# A nanobody against the strand face of HPr

The starting design is a nanobody that sits across exposed strands and an adjoining loop of the phosphocarrier protein HPr, from the Terrabacteria group. All structures and binding effects described here are computed, and none has been measured.

Target sequence: MIIVRHKVGLHARPAAMFVKTAIKYTSQITVENLCNQSEPVNAKSILGILSSGVEMNHQIQITAEGEDEEEAVAALCELIETNFGEAH

Starting nanobody: EVQVVESGGGLVQPGGSLRLSCAASGFSFGSYLYYLGWYRQAPGNQHERVAIIDRDGSTLYPDSVKGRFTISRDNAKNTGYLQMNSLKSEDTAVYYCAAKIRGDPGKKYWGQGTQVTVSS

Modelled complex:
Amino acid sequence: MIIVRHKVGLHARPAAMFVKTAIKYTSQITVENLCNQSEPVNAKSILGILSSGVEMNHQIQITAEGEDEEEAVAALCELIETNFGEAH
Amino acid sequence: EVQVVESGGGLVQPGGSLRLSCAASGFSFGSYLYYLGWYRQAPGNQHERVAIIDRDGSTLYPDSVKGRFTISRDNAKNTGYLQMNSLKSEDTAVYYCAAKIRGDPGKKYWGQGTQVTVSS
């Protein structure tokens, strides 16, 4: 579980950066918003990510399965932890 | 076949306690579990997530149950638990466990539910 700290959550530029990062990997990657009632979504789908309704301070679960699953999770977690390249 | 089955529900007076169990089969908690969750649904409402425990042991609770409910798991018994203390009438619902496991990360495996009724 990881907390999204960006002021717009996982929308707009953060969502686009998240999806662009996820697409680099061959693994199947899902995101689930643990703070609302949405179902798990495909991390490589911008519409999926937007429909998950991830807002500031929401917790999410990222899962990846495939040859590069560890690298995929590490990259997506680092993107979130560095606040999508923005100052905290 | 992957299954989770809840047990331990019943009728209890306000202020009482219950412990729910979630027995898993067809997969191993220690090797395959991403997280185990407890959810509840009262008639006419959407389900509410009331506890999550991930593979690292980190937990998440909504404010409505924080401090009263405790999720745990025993990997050797392939069983999760929800300890519910200081129960209130608002806690009356059907309680479900759900598991998210390796092999189908877009899917959760739900139990059939166990009724918890808090009433005088």

Numbering runs sequentially along each chain rather than by an antibody scheme. In the middle of the site, target E32 forms salt bridges with binder R49, K100 and K108 and a hydrogen bond with binder Y35. R49, a framework residue, also bonds to the target backbone at N33, L34 and N36. To one side, CDR2 lies over target M1, L34 and Q59. To the other, CDR3 and Y34 of CDR1 cover target Q28, T30, T63, E65 and E69.

Each candidate is made from, and compared with, the best design so far, called the template. Swaps always refer to the binder.

## CDR3 beside target E65

The first candidate, G103R, is a poorer predicted binder. The glycine hydrogen-bonds through its backbone to target E65. An arginine might seem suited to that acidic neighbour, but the candidate cannot be placed reliably on the target, so its contacts offer no explanation.

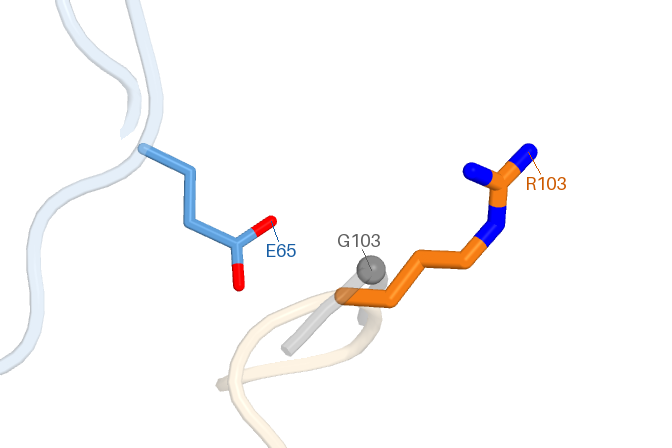
G103R is overlaid on the template's pose near target E65, with the old residue gray, the new one orange and the target blue. These views use one predicted model apiece and draw its polar contacts as dashes; the text counts only contacts that most of the models share.

Combining G103Y with K108E is predicted to be very damaging. Again no dependable binding arrangement emerges. K108E puts a negative charge where lysine pairs with target E32, so repulsion is plausible, though its cost cannot be separated from that of a bulky ring at 103. The starting design remains the template.

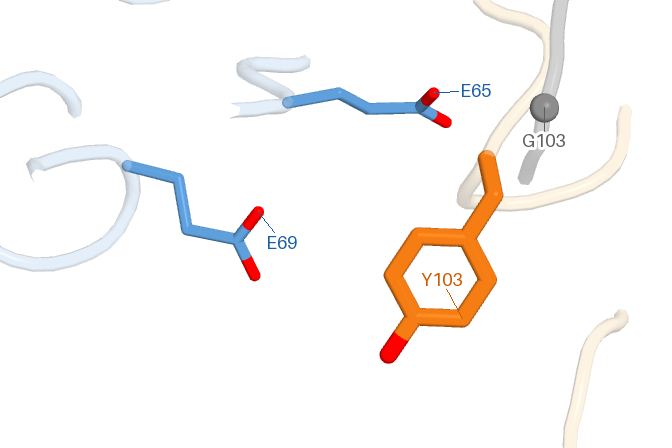
G103Y is superimposed on the template's pose beside target E65 and E69.

## The M1 patch and the strand surface

With S58K and L60F, the predicted effect is positive. Binder S58 only grazes target M1, whereas the longer lysine lies against it. The phenylalanine keeps leucine's contacts with target L34 and Q59 and extends to M1 and C35. Fuller coverage of this largely nonpolar patch probably outweighs the losses in CDR1, where Y34 gives up its hydrogen bond to target E65 and Y35 its packing against target E32 and L34. Both swaps enter the template, their separate contributions unknown.

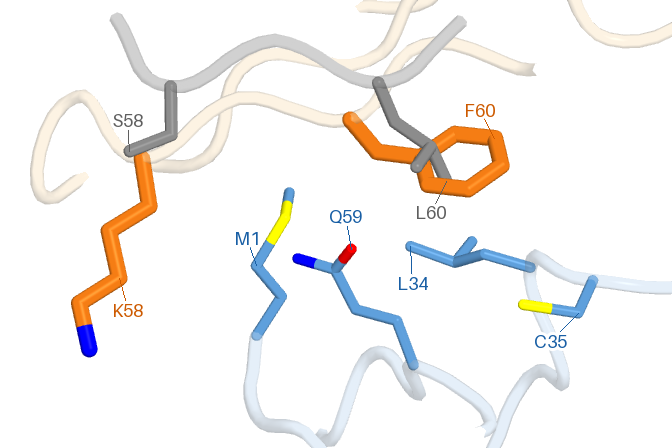
L60F and S58K are shown with target M1, L34, C35 and Q59.

Y34T together with D54S is expected to hurt. In the new template, binder Y34 rests on target T63 and hydrogen-bonds to E69, and threonine keeps only the T63 contact. Binder D54 lies against target M1 and bonds to its backbone, while serine scarcely reaches M1 or Q61. Binder K58 also slips off target M1, and P105 off target Q28. These small replacements seem to give up interactions without adding any.

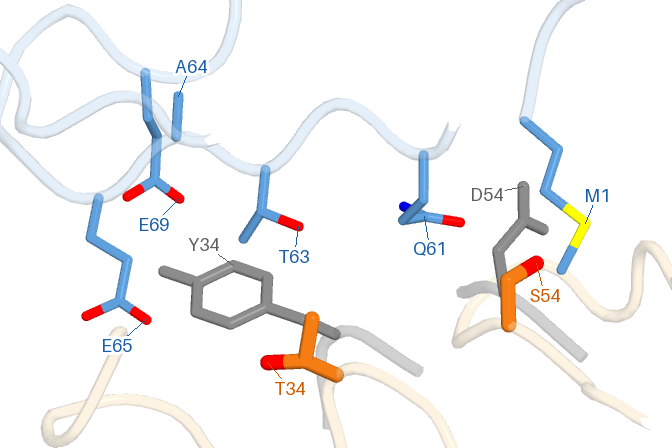
Y34T and D54S appear among target M1, Q61, T63, E65 and E69.

G103F, on its own, gives a poorer predicted binder. The backbone hydrogen bond to target E65 disappears, and the ring finds no lasting contact in exchange. A large side chain may disturb a loop shape that glycine adopts easily.

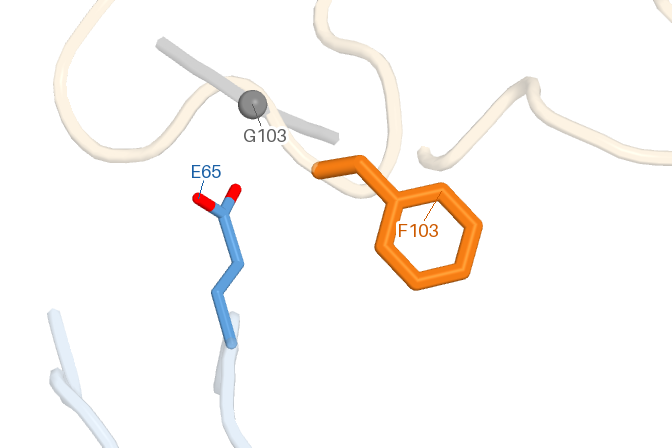
G103F is drawn next to target E65.

The pair R102N and P105M is predicted to be tolerated, with about no change. Asparagine loses arginine's salt bridge to target E69 and only brushes the surface. Methionine keeps proline's contacts with target Q28 and E65 and adds T30 and T63. A loss and a gain may be cancelling, and neither swap is carried forward.

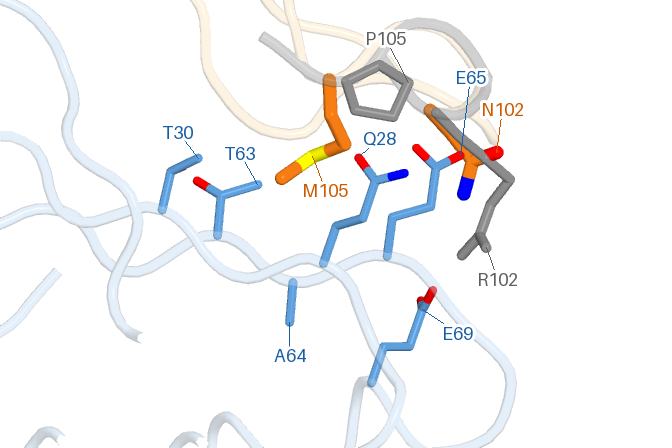
P105M and R102N are shown against target Q28, T30, T63, E65 and E69.

For D54R with F60E, the predicted effect is strongly negative. The candidate has no trustworthy placement, so only the old contacts can guide us. The swaps remove both the aspartate that bonds to the backbone of target M1 and the ring that covers target M1, L34 and C35. A carboxylate is probably a poor match for that patch, although the charge reversal at 54 could also be responsible.

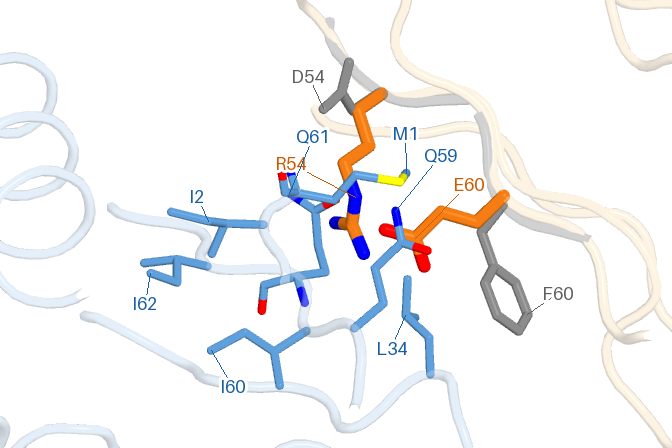
F60E and D54R are laid onto the template's pose near target M1, L34, Q59 and Q61.

A candidate carrying Y34L and G103E is a much poorer predicted binder. Leucine stays on target T63 but cannot make tyrosine's hydrogen bond to E69. Binder E103 loses the backbone bond to target E65 and brings a like charge near it. New contacts from binder Y35 to target T63 and from binder K100 to target T30 evidently do not compensate. This pair alone cannot tell us which swap costs more.

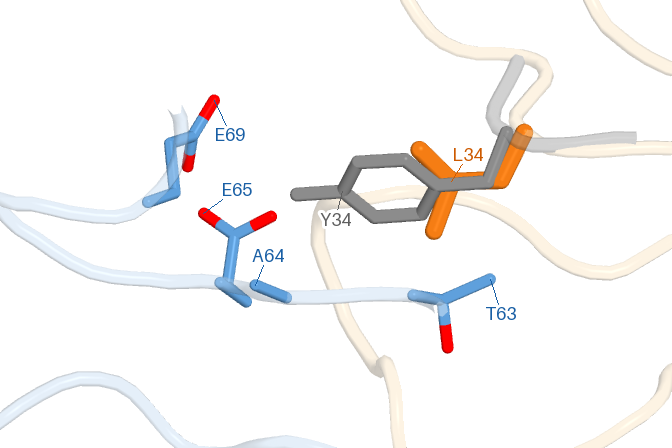
Y34L is shown with target T63, A64, E65 and E69.

The single swap P105I is predicted to be advantageous. Where proline touches target Q28 and E65, isoleucine also spreads over T30, T63 and A64. Binder Y34 regains its hydrogen bond to target E65, and binder R102 adds a salt bridge to the same glutamate. Although this stretch of the target looks polar in sequence, its threonine methyl groups and side-chain carbons probably make a good seat for a branched hydrocarbon. I105 joins the template.

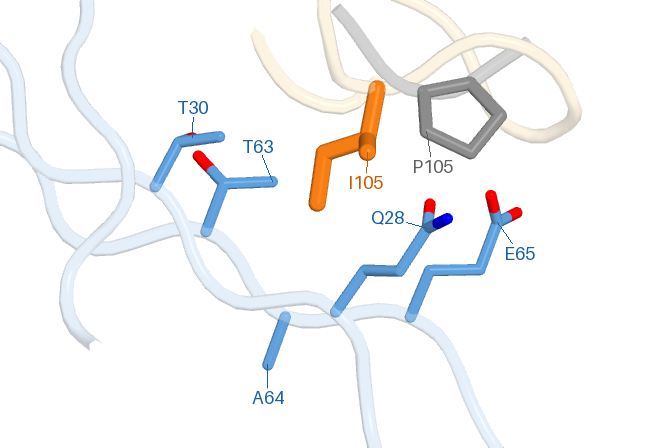
P105I is drawn over target Q28, T30, T63, A64 and E65.

Introducing T59F and F60T is expected to hurt considerably. Position 59 hardly meets the target with either side chain. Threonine at 60 touches target M1 and hydrogen-bonds to Q59, but leaves target L34 and C35 uncovered by this position. Binder D54 loses its bond to target M1, K58 its packing there, and R49 its backbone bond to target Q37. An aromatic ring moved one position along apparently cannot do the same job.

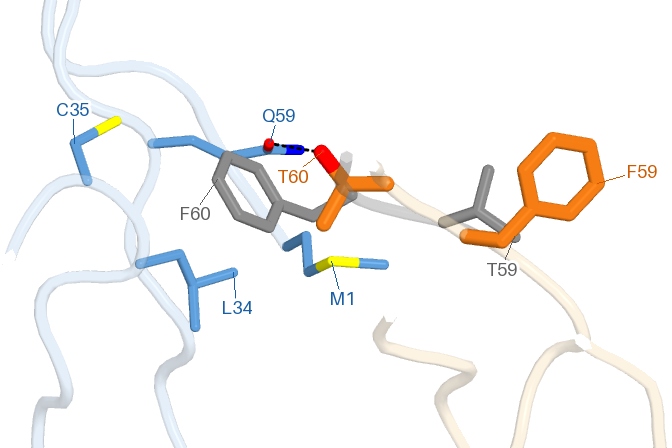
F60T and T59F appear beside target M1, L34, C35 and Q59.

K58L paired with I105Y has a negative predicted effect. Leucine lies against target M1 as lysine does, but tyrosine retains only target Q28 from isoleucine's broad footprint. The salt bridge from binder R102 to target E65 goes too, as does the backbone bond from binder R49 to target Q37. The contacts suggest that the ring fits poorly at 105, though they do not clear K58L.

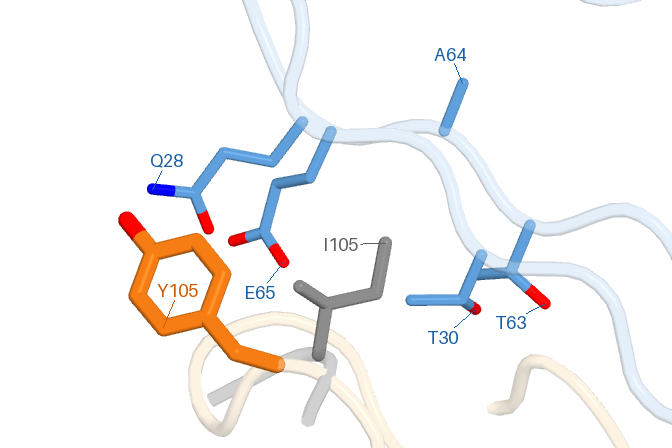
I105Y is shown with target Q28, T30, T63, A64 and E65.

## Around target T63, E65 and E69

Swapping in D54L and R102H is predicted to be severely damaging. No convincing complex is modelled, so the new contacts are unknown. Leucine's side chain cannot replace aspartate's hydrogen bond to target M1, and the shorter, mostly neutral histidine is unlikely to sustain arginine's salt bridges with target E65 and E69. Either loss could matter.

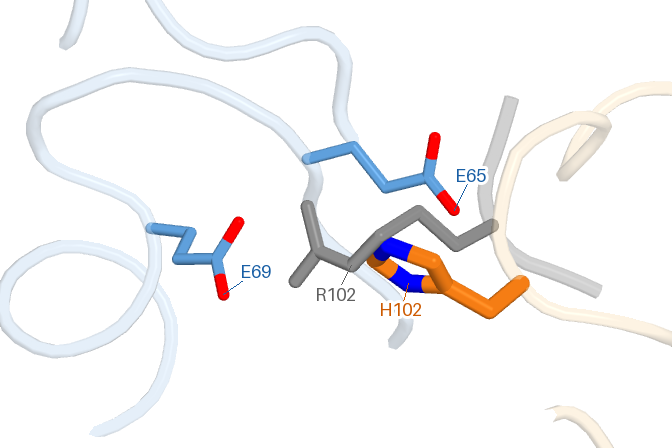
R102H is drawn near target E65 and E69.

Y34L with K100V makes a better predicted binder. Leucine keeps the contact with target T63 and drops tyrosine's packing and hydrogen bond with E65. Binder K100, which in this template rests on target T63 rather than pairing with E32, becomes a valine with no persistent target contact. Binder Y35 regains its packing against target E32.

These contacts do not readily explain the gain, although removing an unpaired charge from the interface might help. The outcome also suggests that the earlier result for Y34L with G103E owes more to the glutamate, or to the surrounding residues, than to leucine itself. Both Y34L and K100V pass into the template.

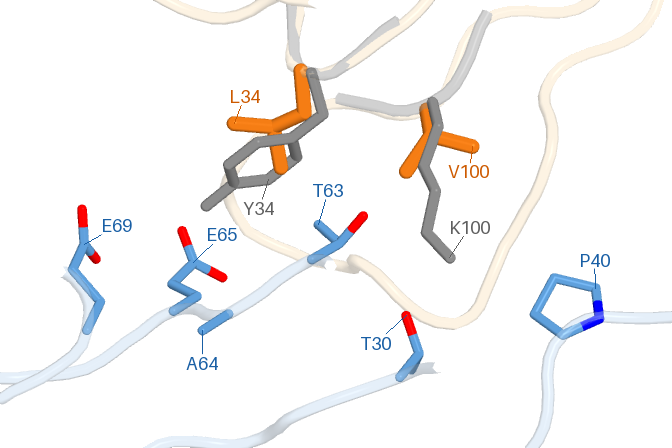
Y34L and K100V are shown among target T30, P40, T63, E65 and E69.

When K58R accompanies I105T, the predicted effect is strongly negative. Arginine preserves the contact with target M1. Threonine touches and hydrogen-bonds to target E65 but abandons Q28, T30, T63 and A64. Elsewhere, binder R102 loses its salt bridge to target E65, K108 leaves target P40, and Y35 shifts its packing from target E32 to T63. Threonine is branched like isoleucine, so size and nonpolar surface probably matter more than branching alone.

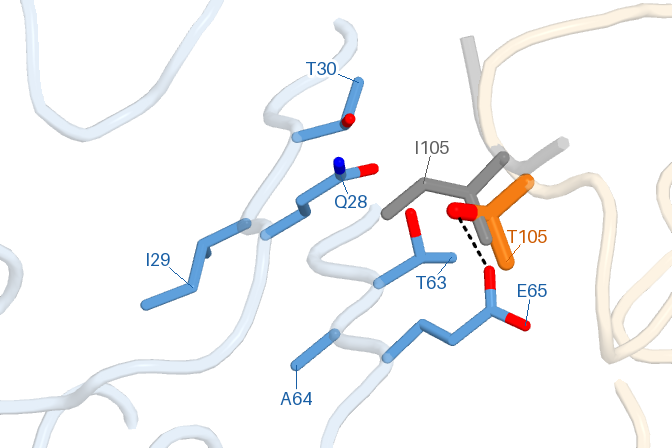
I105T appears against target Q28, T30, T63, A64 and E65.

R102N and I105K together are expected to hurt badly. Asparagine forfeits the salt bridges to target E65 and E69. Lysine touches target Q28 and makes a backbone bond to E65, as binder D104 now does, but it no longer covers target T30, T63 or A64. Binder Y35 and K108 also lose packing against target E32 and P40, respectively. R102N is tolerated alongside P105M, perhaps because packing at 105 grows in that candidate, whereas here it shrinks.

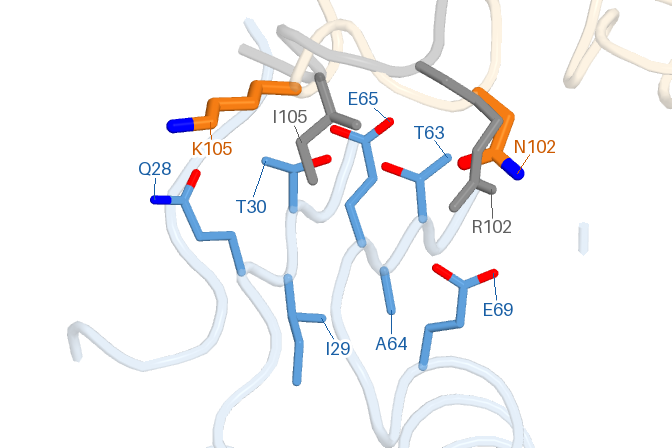
I105K and R102N are drawn with target Q28, T30, T63, E65 and E69.

The combination of K58S and G103E is predicted to be damaging. Back at serine, position 58 again barely reaches target M1. This time E103 keeps the backbone hydrogen bond to target E65, so losing that bond cannot explain every setback involving 103. Repulsion between the glutamates, thinner coverage of M1, or both could account for this one.

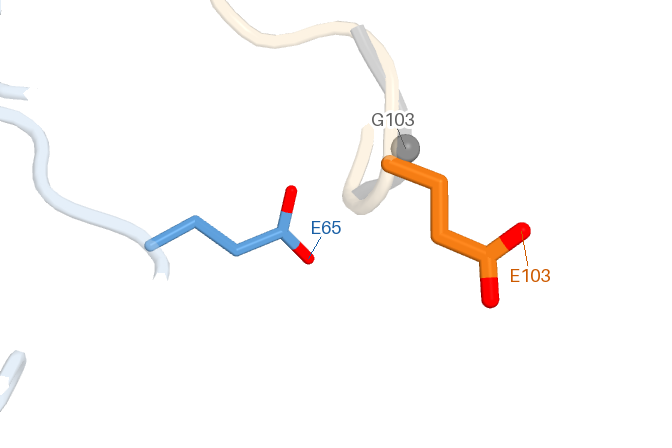
G103E is shown beside target E65.

L34I plus I105R yields a far poorer predicted binder. Isoleucine at 34 meets target T63 as leucine does. Arginine touches target Q28 and E65, and both it and binder D104 form backbone bonds to E65, but it makes no salt bridge and misses target T30, T63 and A64. Binder R102 loses its pairing with target E65, Y35 its packing on target E32, and R49 its backbone bond to target Q37. A positive charge at 105 again seems no substitute for nonpolar packing, and the template stays unchanged.

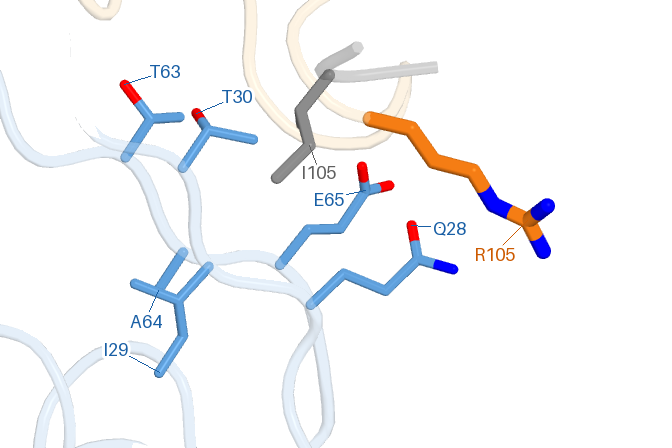
I105R is drawn over target Q28, T30, T63, A64 and E65.

## The whole interface

The best design of the run carries Y34L, S58K, L60F, K100V and P105I. It is a far better predicted binder than the starting design, and its interface is modelled with confidence.

Final nanobody: EVQVVESGGGLVQPGGSLRLSCAASGFSFGSYLLYLGWYRQAPGNQHERVAIIDRDGKTFYPDSVKGRFTISRDNAKNTGYLQMNSLKSEDTAVYYCAAVIRGDIGKKYWGQGTQVTVSS

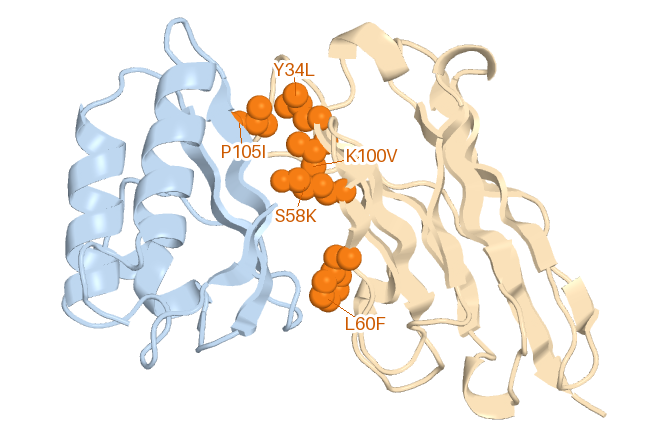
The final complex shows the target in pale blue and the binder in pale orange, with side chains that differ from the start as orange spheres.

The predictions favor a polar centre with nonpolar packing on either side. At the centre, target E32 takes salt bridges from binder R49 and K108 and hydrogen bonds from binder Y35 and Y39, while R49 also grips the neighbouring loop backbone. Support for this network is mainly structural, since only K108 is ever swapped, and never alone.

On the CDR2 side, the favored set is an aromatic ring at 60 over target M1, L34 and C35, a long side chain such as lysine at 58, and aspartate at 54 for the backbone of target M1. On the CDR3 side, the clearest preference is isoleucine at 105, spanning the strands from target Q28 and T30 to T63, A64 and E65. It is accompanied by arginine at 102 for target E65 and E69, and by glycine at 103. Binder L34 and V100 are favored as a pair.

The predictions argue against replacing G103, putting polar, charged or bulky aromatic residues at 105, giving up D54 or the ring at 60, and facing target glutamates with acidic side chains. Much of that evidence comes from paired swaps, but it repeatedly suggests that a new hydrogen bond does not repay the loss of broad packing on this surface.